Researcher: The target is a PBP family phospholipid-binding protein from Burkholderia.

Target sequence: MTIVKPGFALCVAMLAAGTARAGDFSIESAELAGGAFGRAQVSDSFGCHGQNISPSIRWSGVPEGTQSYLLTMFDADAPTGSGFWHWVVADIPASAHGIAPGSGNDVAGLPAGAVPMKNDTGHVGYLGPCPPQGDTHRYVITLTALKVAKLPVERDATPAVVGYTAHYQALAKATMTVRLSR

Starting binder: QTYDGMTKEELRKELQADLREAKRKHKKLAKWYADVIEAGELTPFEDEFFRRHLRELRANMAFYKNMLAKL

Structure prediction before any mutation:
Amino acid sequence: MTIVKPGFALCVAMLAAGTARAGDFSIESAELAGGAFGRAQVSDSFGCHGQNISPSIRWSGVPEGTQSYLLTMFDADAPTGSGFWHWVVADIPASAHGIAPGSGNDVAGLPAGAVPMKNDTGHVGYLGPCPPQGDTHRYVITLTALKVAKLPVERDATPAVVGYTAHYQALAKATMTVRLSR
Amino acid sequence: QTYDGMTKEELRKELQADLREAKRKHKKLAKWYADVIEAGELTPFEDEFFRRHLRELRANMAFYKNMLAKL
């Protein structure tokens, strides 16, 4: 009998068995190039006093067959049962090569067709990092190249459901890990 | 991740580790909640976040304890 751990976020690792030869599929962020968040990206809630401005993300080396992207930011170090999804943007069109700073704060800054989804607060959009005082957390930003133009998810889907659904449509993933200490 | 394929002794050790981790997370989250309250910055939205996740961690701890008791 299969027993699934409670509170486990479905972190379906894209095992190397994902077959696409996307070794050069990568993301970068001008604001995050040093591997750490600045005050601009830090939350303005949960006891933090940042500006809560989403970073730019740009990408290259896109796998052939990509029809859309899912962008996520996830903190596996959050002291919850299942980490914390800070940012989820679905249905980013295949023609896009990046998103501008502040795109998680204002839908007008997202590429046409992109759908900002709920984060783990239940609100739509970007929530900046804010680890507990004395902690350093790792925030994993992932761009998932998808073989479908639109994810088959409800508008009110939780981040975990979005990630789970995307797994079955994924061609490749590109990640960067960014830190914040308090 | 699942517990599937474990021997009884492997399962006991894994459940014990999971219980310890849930307790550790609960302690950290409770302290964070208290710190935000003390700073006078707790919004109703943040309050619901903390209370919901503390309940979830307690439910996880109860699940691990119940599984251990059945071994």

Modeller: All structures and binding outcomes here are predictions, with no experiment behind them.

Researcher: What do D18I in binder helix 1 and N60H in helix 2 do?

Modeller: Computed binding goes down. Ile18 cannot keep Asp18's salt bridge to target Lys5, and His60 loses Asn60's contact with target Pro6. Either loss could matter. The starting design remains the incumbent.

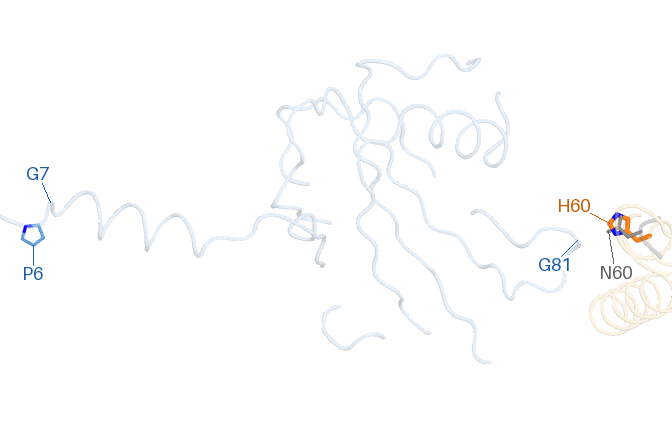
N60H near target Pro6, Gly7 and Gly81, with the old side chain gray, the new one orange and target residues blue. Dashes in these pictures mark polar contacts in a single prediction; the text counts only contacts that most of the models share.

Researcher: And D4T in the opening loop, with E46W in helix 2?

Modeller: Predicted affinity falls. Thr4 still hydrogen-bonds to target Thr2. Trp46 reaches target Phe84 and Thr121, but binder positions 46 and 32 both lose hydrogen bonds to the target's Phe46 backbone. A new one from binder Glu41 apparently does not compensate.

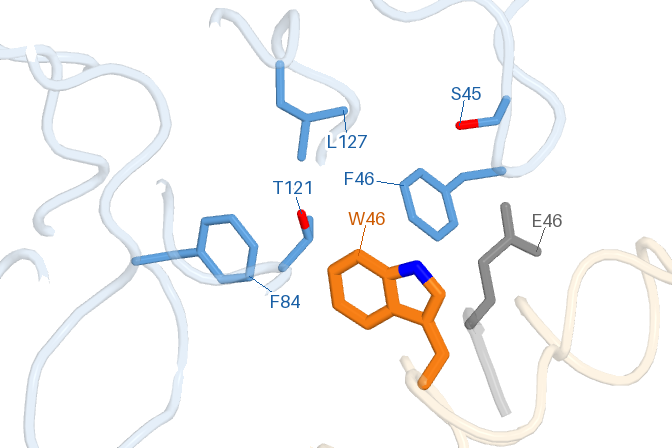
E46W beside target Ser45, Phe46, Phe84 and Thr121.

Researcher: What about T2N with E14A?

Modeller: Computed binding is about level, so the incumbent stays. Asn2 loosens the loop's contact with the target's N-terminus, and Ala14 removes a salt bridge to target Lys5. Neither interaction seems essential.

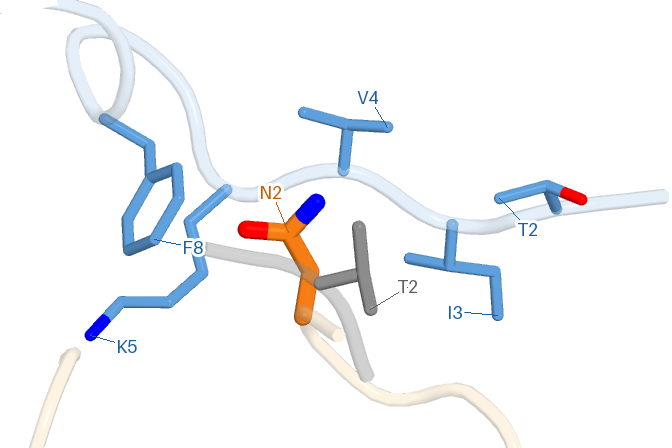
T2N near target Ile3, Val4 and Phe8.

Researcher: How does Y3Q with F49Y fare?

Modeller: Predicted affinity falls sharply, and no reliable binding mode emerges. In the incumbent, Tyr3 pairs backbones with target Ile3, while Phe49 on helix 2 nestles against target Phe46, Thr80 and Phe84. An added hydroxyl may suit that largely nonpolar patch poorly, though either substitution could be responsible.

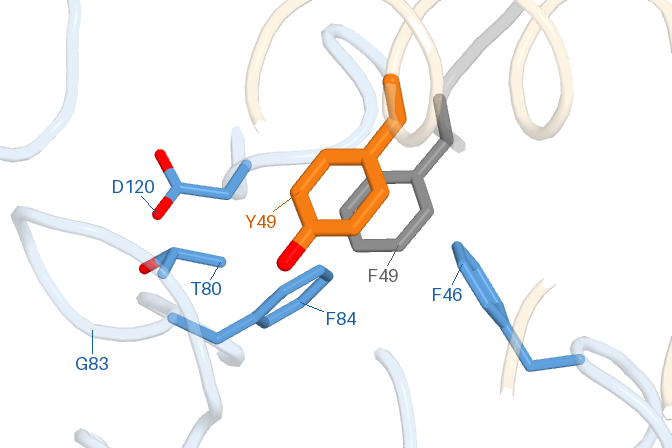
F49Y among target Phe46, Thr80 and Phe84.

Researcher: And F49Y paired with R52L?

Modeller: This is predicted to destabilize the complex greatly, again leaving the binder's placement uncertain. Leucine cannot reproduce Arg52's hydrogen bond to the target's Asp120 backbone. Suspicion falls on the shared Tyr49, but neither variant isolates it.

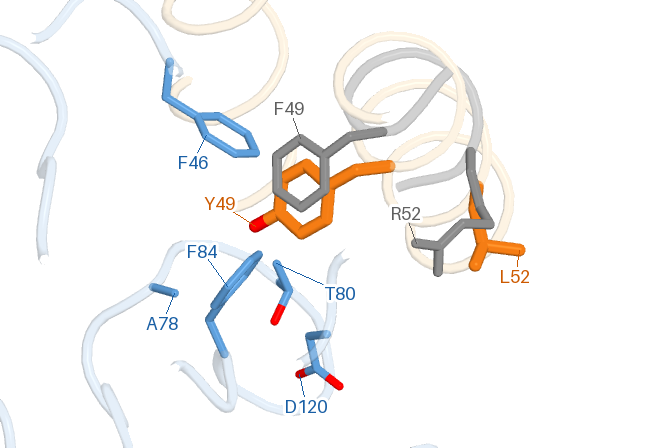
F49Y and R52L near target Phe46, Phe84 and Asp120.

Researcher: What happens with K28E and L29Q in helix 1?

Modeller: Computed binding goes far down, with no dependable structure. The incumbent's Lys28 and Leu29 both rest against target Pro79, and Lys28 forms a salt bridge with target Asp135. Glutamate probably repels that aspartate, while glutamine makes a hydrophobic contact polar.

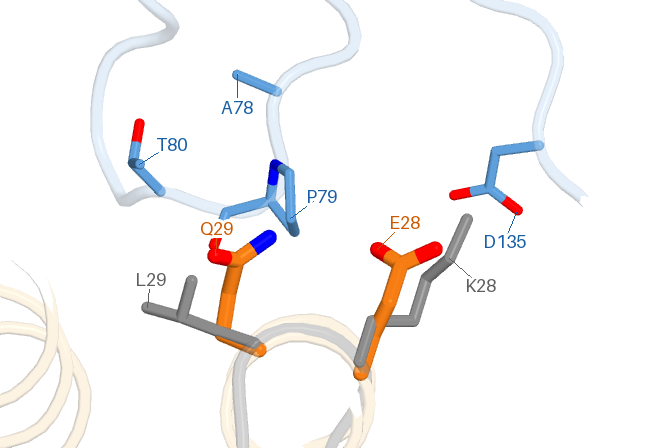
K28E and L29Q, laid onto the earlier design's pose, near target Pro79 and Asp135.

Researcher: And K25Y with L57M, one on each helix?

Modeller: Predicted affinity drops steeply, and the docking becomes unreliable. In the incumbent, Lys25 touches target Pro79 and hydrogen-bonds to the backbone of target Thr80, a residue that binder Leu57 also contacts. This target loop may tolerate reshaped neighbours poorly.

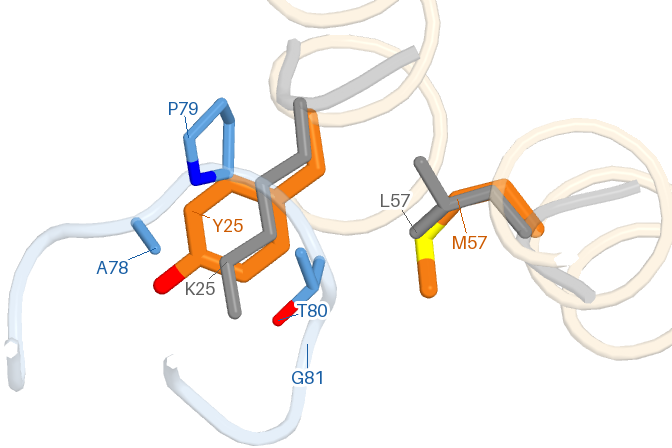
K25Y and L57M around target Pro79 and Thr80.

Researcher: What about W32M in helix 1 with H53F in helix 2?

Modeller: Predicted affinity rises, making this the incumbent. Met32 keeps only target Pro132, giving up Trp32's contacts with target Phe46 and Pro79. Phe53 retains histidine's contact with target Thr80 and adds target Phe84. That extra nonpolar packing plausibly helps, though the two effects are not separated.

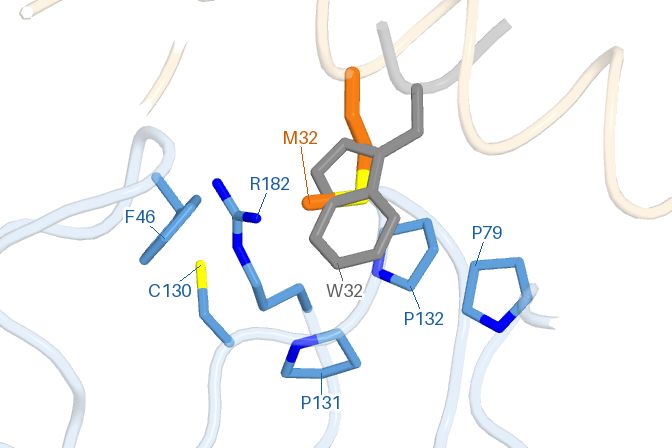
W32M near target Phe46, Pro79 and Pro132.

Researcher: From there, what do M32F and E46D do?

Modeller: They are predicted to stabilize the complex, and both carry forward. Phe32 covers target Pro131 as well as Pro132, and aromatic rings generally stack well on prolines. The shorter Asp46 preserves the hydrogen bond to the target's Phe46 backbone.

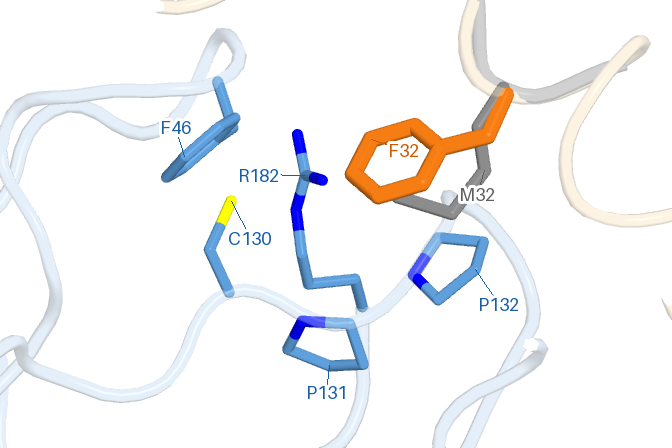
M32F by target Pro131 and Pro132, with the old binder laid onto the new pose.

Researcher: And K8P in helix 1, with F49V?

Modeller: Computed binding goes up greatly, giving a new incumbent. Val49 stays against target Phe46 and trades target Phe84 for Thr121, while binder Lys28 gains target Pro132. A smaller side chain may let the helices seat better. Binder position 8 has no lasting target contact before or after, but proline could contribute by stiffening the helix's start.

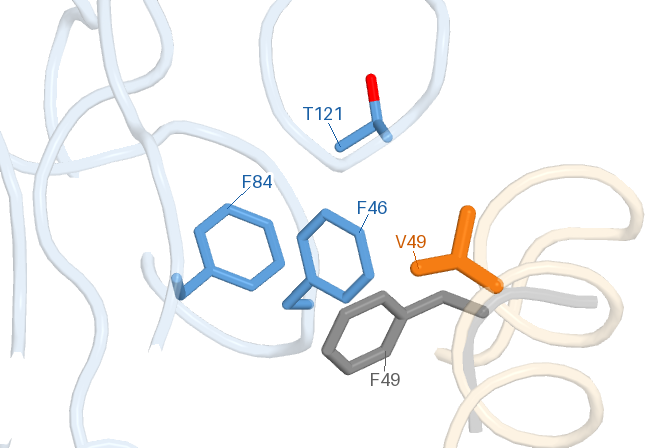
F49V among target Phe46, Phe84 and Thr121.

Researcher: How about V49I with A69E?

Modeller: Predicted affinity hardly moves, and neither is kept. Ile49 meets target Phe46 and Thr121 just as valine does, so an extra carbon seems to fit. Binder position 69 has no consistent target partner either way.

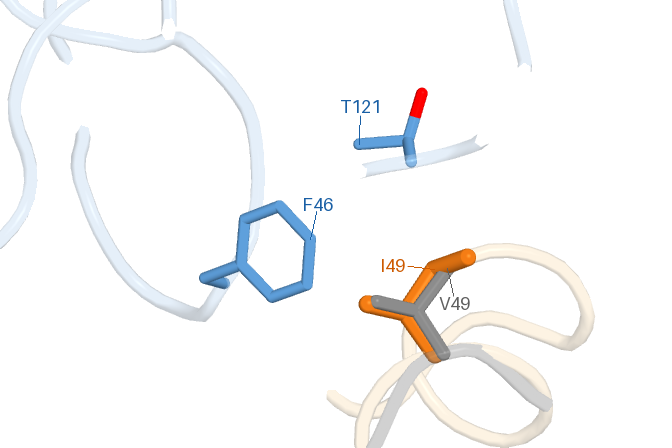
V49I beside target Phe46 and Thr121.

Researcher: And T2S with F45E in helix 2?

Modeller: Computed binding is essentially unchanged, so the incumbent holds. Ser2 leaves target Thr2 and only grazes target Ile3 and Val4. Phe45 lies against target Thr121 and His123, whereas Glu45 merely brushes the histidine, suggesting the phenyl ring is dispensable.

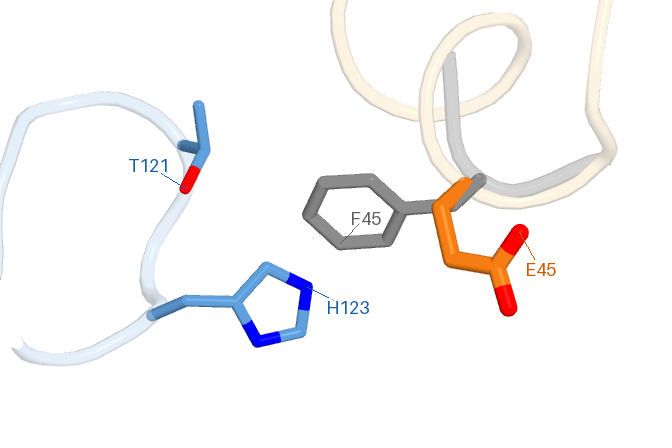
F45E near target Thr121 and His123.

Researcher: What do F45W and F53N do?

Modeller: They are predicted to destabilize the complex severely, with no trustworthy arrangement to inspect. Small, polar asparagine probably cannot replace Phe53 against target Thr80 and Phe84. The bulk of binder Trp45 could also interfere.

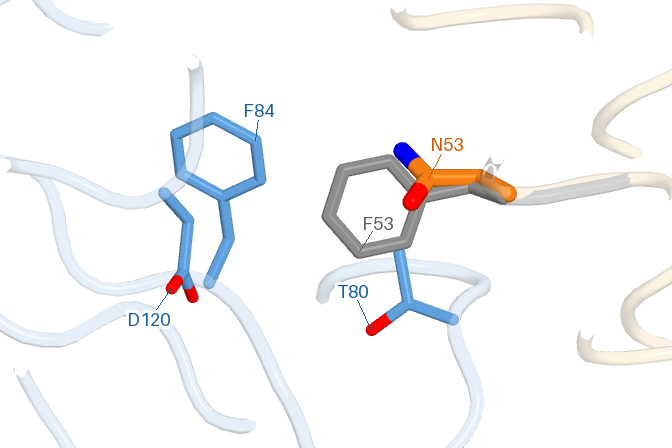
F53N, laid onto the earlier design's pose, near target Thr80, Phe84 and Asp120.

Researcher: And D46V with F53L?

Modeller: Predicted affinity falls. Val46 still touches target Phe46, but its side chain cannot hydrogen-bond to that backbone, and binder Val36 loses target Phe46 and Gly47. Leu53 keeps phenylalanine's partners, target Thr80 and Phe84, so the missing hydrogen bond is a plausible cause, although the ring may matter too.

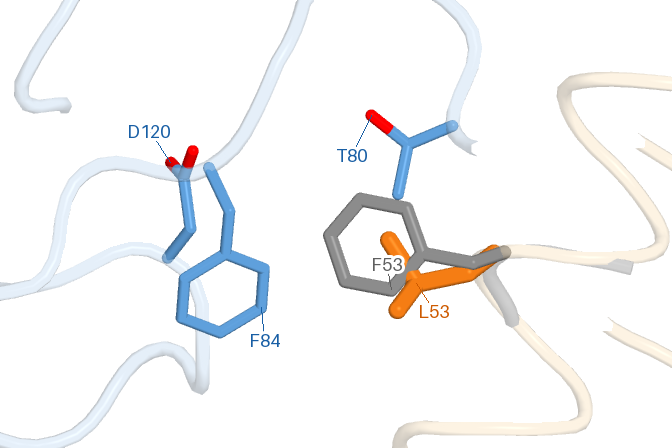
F53L beside target Thr80 and Phe84.

Researcher: What if F45E and V49I are combined?

Modeller: There is little change in computed binding, and the incumbent stays. Glu45 gives up target Thr121 but here hydrogen-bonds to target His123, while Ile49 keeps valine's contacts. Both substitutions again appear tolerated.

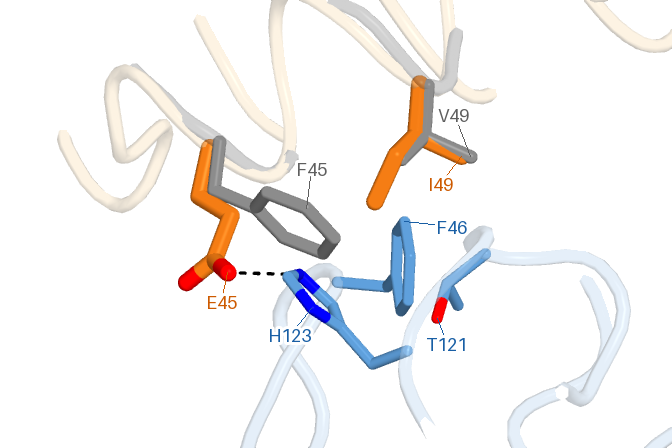
V49I and F45E near target Phe46, Thr121 and His123.

Researcher: How do D18Y and K28Y fare?

Modeller: Computed binding goes down sharply. Tyr18 loses the salt bridge to target Lys5. Tyr28 keeps lysine's packing and hydrogen-bonds to target Asp135 and His137, but forms no salt bridge. Neutral hydrogen bonds seem a poor exchange for those charge pairs.

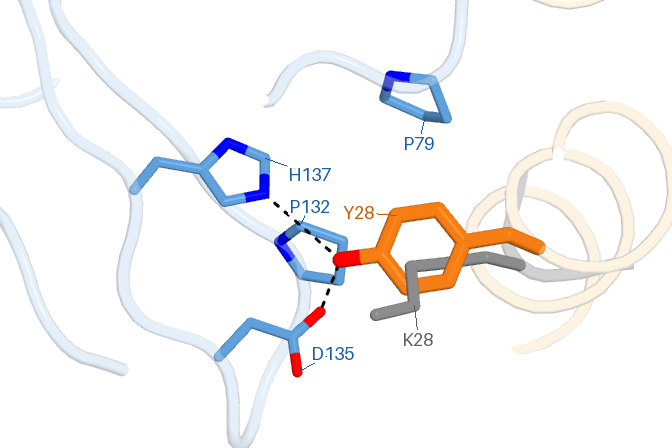
K28Y among target Pro79, Pro132, Asp135 and His137.

Researcher: And D46E with V49F?

Modeller: Restoring these starting residues makes predicted affinity fall steeply. Glu46 keeps aspartate's hydrogen bond, while Phe49 shifts from target Thr121 back to Phe84. Binder Val36 loses target Phe46 and Gly47, and binder Arg52 loses its hydrogen bond to the target's Thr121 backbone. The larger pair may prop the surfaces apart.

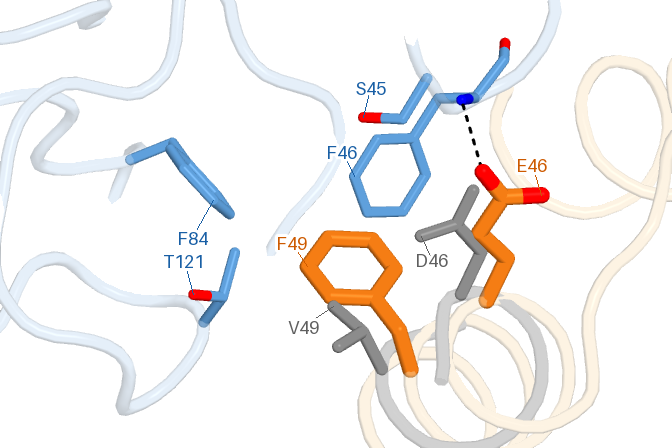
V49F and D46E near target Ser45, Phe46, Phe84 and Thr121.

Researcher: Which design is best overall?

Modeller: The incumbent carrying K8P, W32F, E46D, F49V and H53F, whose predicted affinity is far above the starting design's.

Its sequence: QTYDGMTPEELRKELQADLREAKRKHKKLAKFYADVIEAGELTPFDDEVFRRFLRELRANMAFYKNMLAKL

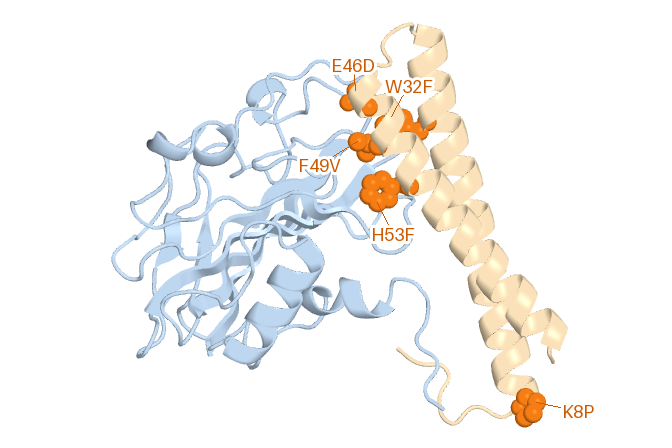
The whole final complex, with the target pale blue, the binder pale orange and side chains that differ from the start as orange spheres.

Researcher: What does this target want from a binder?

Modeller: The predictions favor closely fitted nonpolar packing: valine or isoleucine at binder position 49 against target Phe46 and Thr121, phenylalanine at 53 against target Thr80 and Phe84, and phenylalanine at 32 over target Pro131 and Pro132. Around these, they favor a short hydrogen-bond acceptor, Asp46, for the target's Phe46 backbone, and the binder's charged Asp18 and Lys28 opposite target Lys5 and Asp135. They also favor keeping binder Lys25, Leu29 and Leu57 around target Pro79 and Thr80. Binder positions 2, 14 and 69 look more forgiving, and 45 accepts glutamate.

The predictions argue against aromatics at binder position 49, a small polar residue at 53, hydrophobic residues at 46, and removing or reversing the charges at 18 and 28. Because the substitutions come in pairs, each single-position preference remains an inference.